# Minibinder variants against a SnoaL-like domain-containing protein

Target, a SnoaL-like domain-containing protein from Gammaproteobacteria: MNNQGKQQDFAHVTAVIDKYFEGIHNGDVALLAEIFHPDAWLKVPLQRRNLKQWLADVKERSVPAQLGLPYAYRVLSVEVIHHQAMVKAYCPLFDFIYIDFLGLLKEHGRWRIVNKMYVDVKSAHIENE

Starting binder: GEEALKAAIRRVVKKQGLTPYVSEASIQQIADVFVRRNPGVEDVRDLPDAEAERRIMTAIKNVMG

All structures and binding outcomes here are computed predictions, and none has been measured.

## Contacts around target Val44 to Leu46

The first variant is N62Q. Binder Asn62, in helix 3, rests against target Val44 and makes backbone hydrogen bonds with target Arg49 and Tyr118. The mutation is predicted to be neutral, so the starting design remains the baseline. Gln62 gains a hydrogen bond to the backbone of target Pro45 but loses the one to Arg49, and binder Lys61 loses its bond to target Ser123. Gains and losses may roughly cancel.

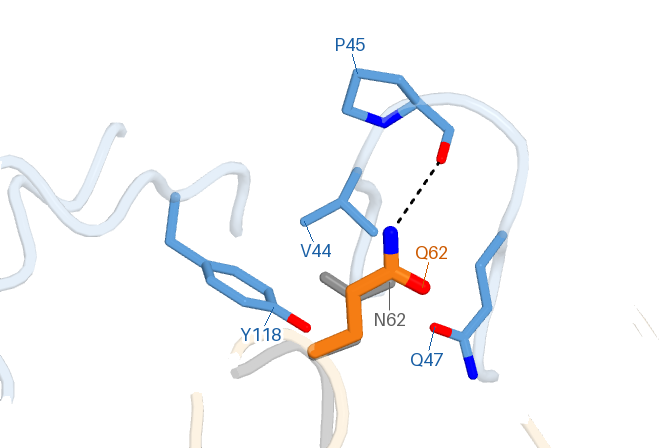
N62Q beside target Val44, Pro45, Gln47 and Tyr118, with the old side chain gray, the new one orange and target residues blue. The close-ups each come from a single predicted structure, whose polar contacts are dashed; the text follows the consensus of the predictions, so the two can differ.

R37V replaces a helix 2 arginine that touches target Leu46, hydrogen-bonds to the Pro45 backbone and forms a salt bridge with Glu129. This variant is predicted to bind more tightly and becomes the baseline. Val37 keeps only the Leu46 contact, and binder Lys61 again loses its bond to target Ser123. A compact nonpolar side chain may suit the leucine better than a long, flexible, charged one.

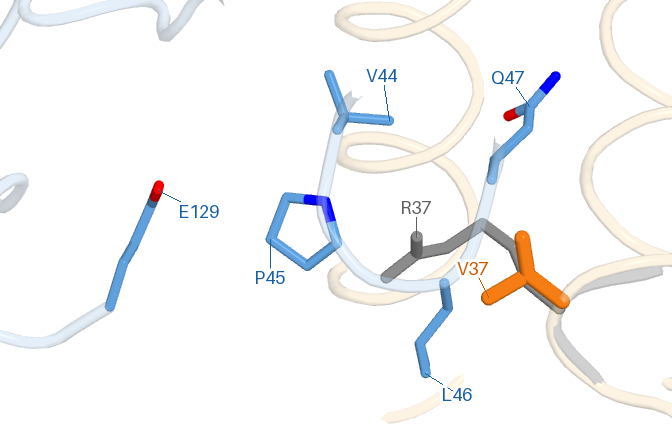
R37V with target Pro45, Leu46, Gln47 and Glu129.

## The binder loop and neighboring helices

S23R/R36E changes loop residue Ser23, which grazes target Glu60 and Arg61, and Arg36 in helix 2, which only just reaches target Gln47. The pair is predicted to be beneficial and is carried forward. Arg23 lies against target Arg61 and Ser62, while binder Glu36 and Val37 both meet Gln47. Closer contact at either site could account for the gain.

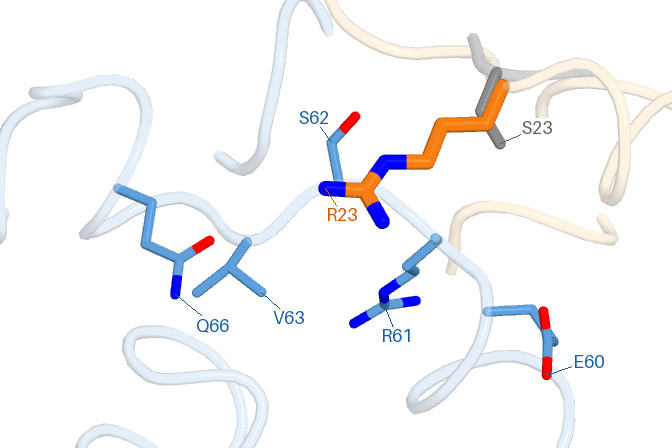
S23R with target Glu60, Arg61 and Ser62.

L18F alters a loop leucine that sits against target Asp95 and Phe96. Predicted binding weakens, and Leu18 stays. Phe18 touches the same residues, and binder Met64 adds packing against target Arg61, so the contacts do not explain the loss.

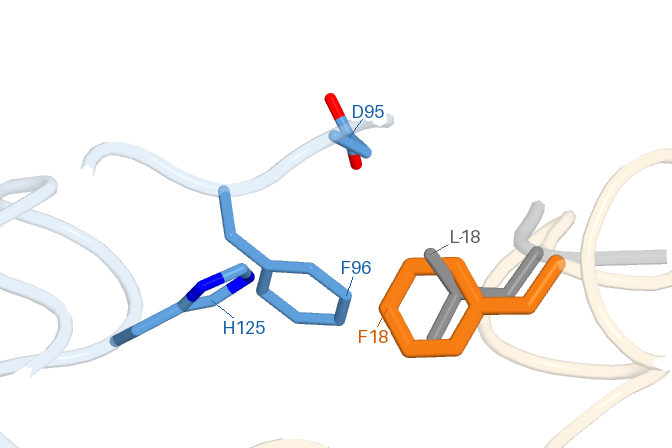
L18F near target Asp95, Phe96 and His125.

V33A/V63K involves two helices. Binder Val33, in helix 2, contacts target Gln47, and binder Val63, in helix 3, has a backbone hydrogen bond with target Arg49. The variant is predicted to bind far more weakly and is dropped. It cannot be placed reliably on the target, so its contacts are unknown, and neither mutation can be blamed alone.

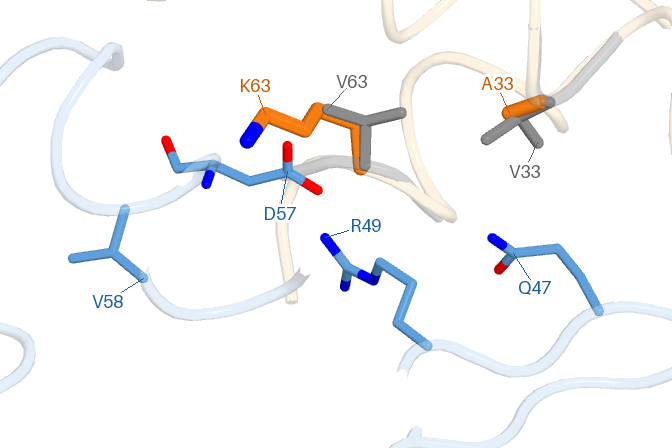
V33A/V63K laid onto the baseline's pose, with target Gln47, Arg49, Asp57 and Val58.

Y21R/R23A changes two loop residues. Tyr21 nestles against target Leu67, Leu69, Phe94 and Asp95 and makes a backbone hydrogen bond with Ser62, while Arg23 contacts target Arg61 and Ser62. Together the mutations are predicted to be deleterious, and the baseline holds. Arg21 gains a salt bridge with Asp95 but leaves both leucines, and Ala23 only brushes the target. Reduced packing at either position may outweigh the new charge pair.

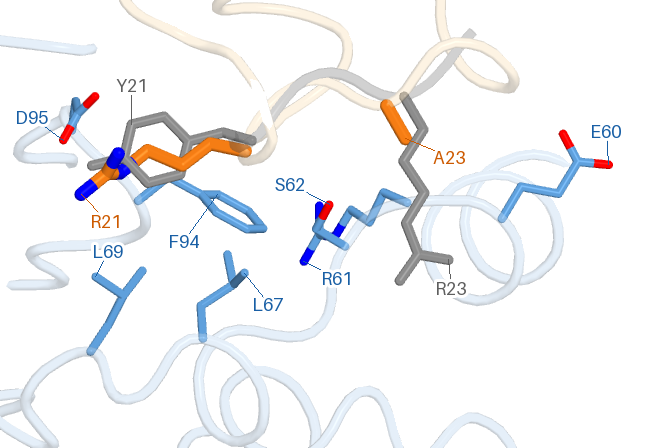
Y21R/R23A with target Arg61, Ser62, Leu67, Leu69, Phe94 and Asp95.

## The target-facing sides of helices 2 and 3

In M64T, the helix 3 residue being replaced lies against target Phe94 and Phe96 and has a backbone hydrogen bond with target Arg61. The variant is predicted to bind more weakly, so Met64 is retained. Thr64 keeps these partners and adds a hydrogen bond to target Tyr98, while binder Met57 and Gly65 gain contacts with target Phe96 and Arg49, respectively. Even so, a short, polar, β-branched side chain probably covers the aromatic rings less well and is less comfortable in a helix.

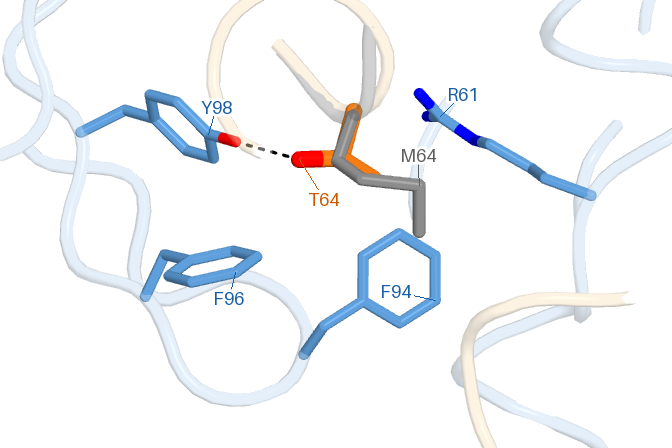
M64T among target Arg61, Phe94, Phe96 and Tyr98.

E36L replaces the helix 2 glutamate that leans on target Gln47. It is predicted to be strongly deleterious and is not kept. Leu36 hardly reaches Gln47, and binder Val37 also loses touch with it. A hydrocarbon side chain may be a poor neighbor for this amide, but Arg36 made little contact too, so the size of the loss is not fully explained.

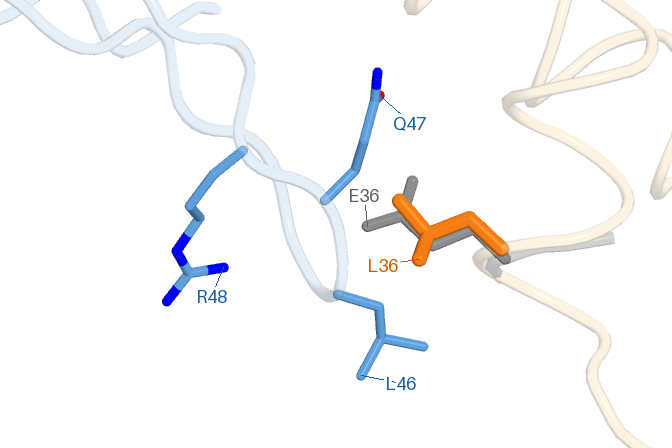
E36L beside target Leu46, Gln47 and Arg48.

K61F changes a helix 3 lysine that contacts target Phe96, forms a salt bridge with Asp120 and makes a backbone hydrogen bond with Tyr98. Much weaker binding is predicted, and the baseline is unchanged. Phe61 still touches Phe96 and Asp120, keeps the backbone bond and reaches target Ser123, but the salt bridge is gone. A rigid, bulky ring may fit badly against the aspartate and hinder its hydration.

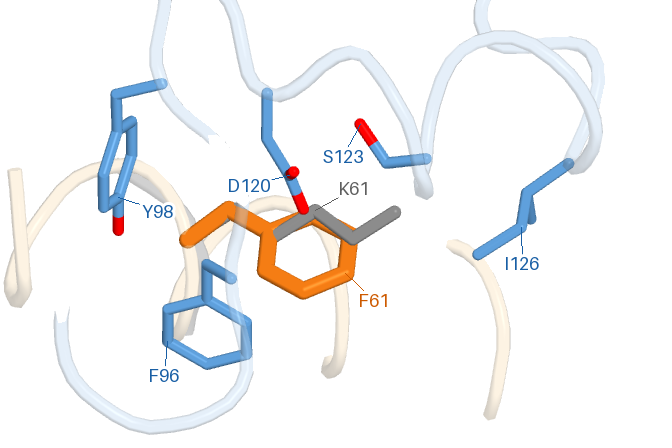
K61F with target Phe96, Tyr98, Asp120 and Ser123.

S26G removes a helix 2 side chain in glancing contact with target Glu60 and Arg61. The mutation is predicted to be deleterious, so Ser26 remains. Gly26 has no consistent contact with the target. With so little contact to lose, a plausible cause is that glycine's flexibility destabilizes the helix.

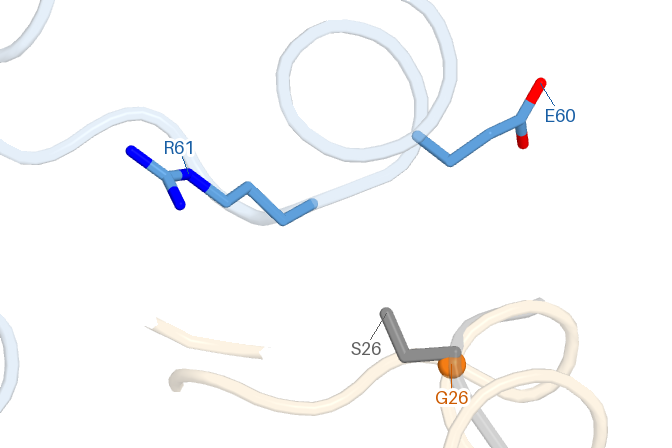
S26G near target Glu60 and Arg61.

Q29S shortens a helix 2 glutamine that both touches and hydrogen-bonds to target Asp57 in the baseline. The variant is predicted to bind more tightly and is adopted. Ser29 keeps the hydrogen bond without the packing, and binder Met64 now also packs against target Arg61. Serine may provide the same bond with less side-chain motion to freeze.

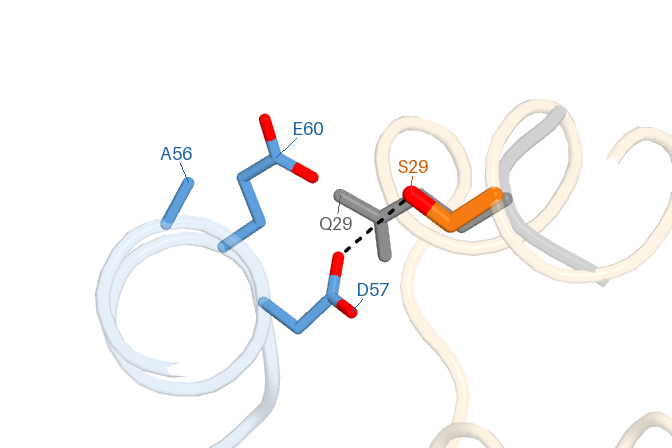
Q29S with target Ala56, Asp57 and Glu60.

## Helix 3 opposite target Asp120

K61I returns to binder Lys61, which now touches target His125 as well as Phe96 and Asp120, with its salt bridge and its backbone bond to Tyr98 intact. The mutation is predicted to be neutral and is not carried forward. Ile61 gives up the salt bridge and His125 but packs against Tyr98. Binder Leu18 loses contact with target Asp95, as does binder Ile60 with Phe96. The salt bridge thus appears dispensable, perhaps because new nonpolar packing compensates.

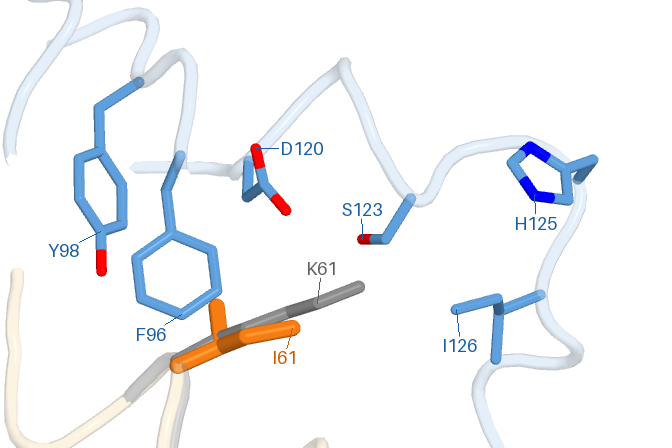
K61I with target Phe96, Tyr98, Asp120 and His125.

K61Y exchanges the same lysine, paired with target Asp120, for tyrosine. This variant is predicted to bind more weakly and is set aside. Tyr61 contacts target Phe96, Tyr98, Asp120 and Ser123 and hydrogen-bonds to Glu127, but has no salt bridge. As with phenylalanine, the ring seems ill suited to the site, although the hydroxyl's bond may soften the penalty.

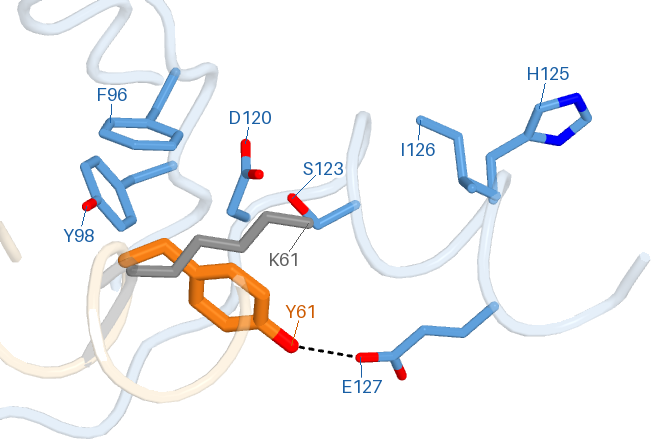
K61Y with target Phe96, Tyr98, Asp120, Ser123 and Glu127.

K61R swaps the lysine beside target Phe96 and Asp120 for another positive residue. Predicted binding is about the same, so Lys61 stays. The arginine preserves the salt bridge, the Phe96 contact and the backbone bond to target Tyr98, losing only His125. It probably fills much the same role as lysine.

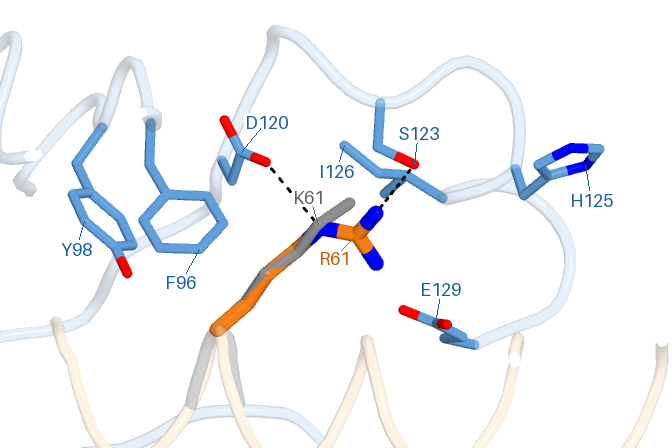
K61R with target Phe96, Tyr98, Asp120 and His125.

## The binder's C-terminus and the patch at target Gln47

V37I/G65N combines changes at separate sites. Binder Val37 contacts target Leu46 and Gln47, and the terminal Gly65 makes backbone hydrogen bonds with target Arg49, Trp54, Arg61 and Tyr98. The combination is predicted to be neutral, and neither mutation is kept. Ile37 has the same partners as valine. Asn65 retains only the Trp54 bond from the earlier set, but hydrogen-bonds to target Asp100 and Lys116 and lies against Tyr98 and Tyr118. Binder Met64 stops packing against target Arg61. One polar network may substitute for another, or the two mutations may offset each other.

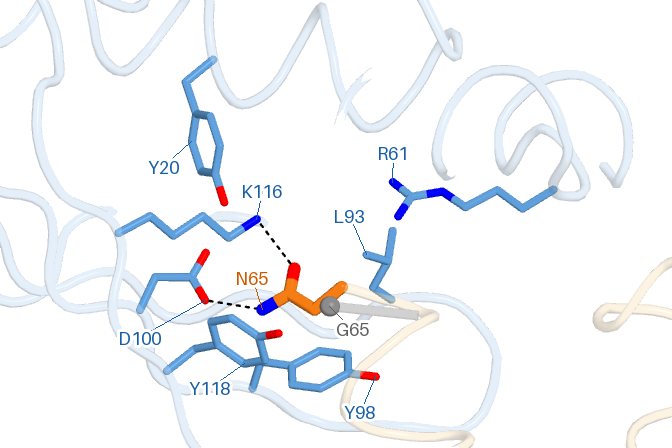
G65N with target Arg61, Tyr98, Asp100, Lys116 and Tyr118.

V33S replaces the helix 2 valine that rests on target Gln47. It is predicted to be beneficial and enters the baseline. Ser33 hydrogen-bonds to Gln47, and so now does binder Asn62, while binder Val37 no longer touches it. The glutamine's amide is probably better served by polar partners than by valine's methyl groups.

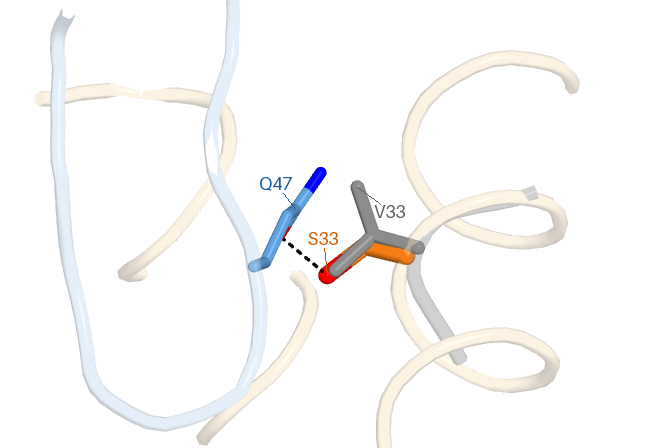
V33S beside target Gln47.

## The whole interface

The best design overall is S23R/Q29S/V33S/R36E/R37V. It is predicted to bind far more tightly than the starting design, and its interface is modelled with confidence.

Final binder: GEEALKAAIRRVVKKQGLTPYVREASIQSIADSFVEVNPGVEDVRDLPDAEAERRIMTAIKNVMG

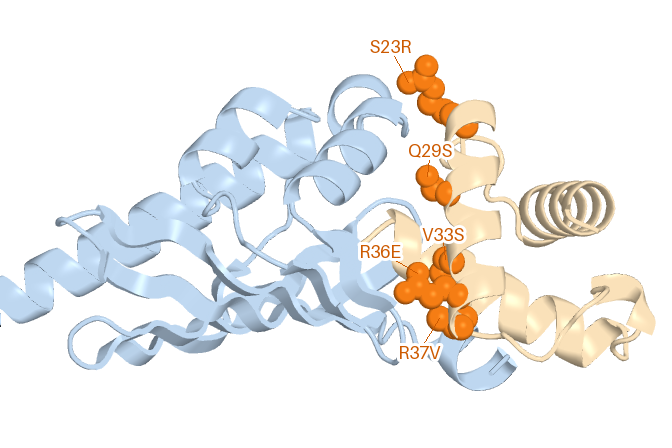
The final complex, with the target pale blue, the binder pale orange and side chains that differ from the start shown as orange spheres.

The predictions favor nonpolar cover for target Phe94, Phe96, Leu67 and Leu69, supplied by binder Leu18, Tyr21, Ile60 and Met64. Leucine is preferred to phenylalanine at binder position 18, and methionine to threonine at 64. Backbone hydrogen bonds tie the binder loop to target Ser62, and binder residues 61 to 65 to target Arg49, Trp54, Arg61, Tyr98 and Tyr118. Binder position 61 accepts lysine, arginine or isoleucine, so a charge there is optional.

Along helix 2, the predictions favor side chains that match their partners: serines at 29 and 33 to hydrogen-bond with target Asp57 and Gln47, and a compact nonpolar residue at 37 against target Leu46. Binder Arg23 and Glu36 are favored as a pair.

They disfavor aromatic rings at binder position 61, leucine at 36 and glycine at 26, as well as the combinations Y21R/R23A and V33A/V63K. Extra hydrogen bonds or salt bridges do not by themselves bring tighter predicted binding, and seem useful only when the side chain's size and shape also suit the site.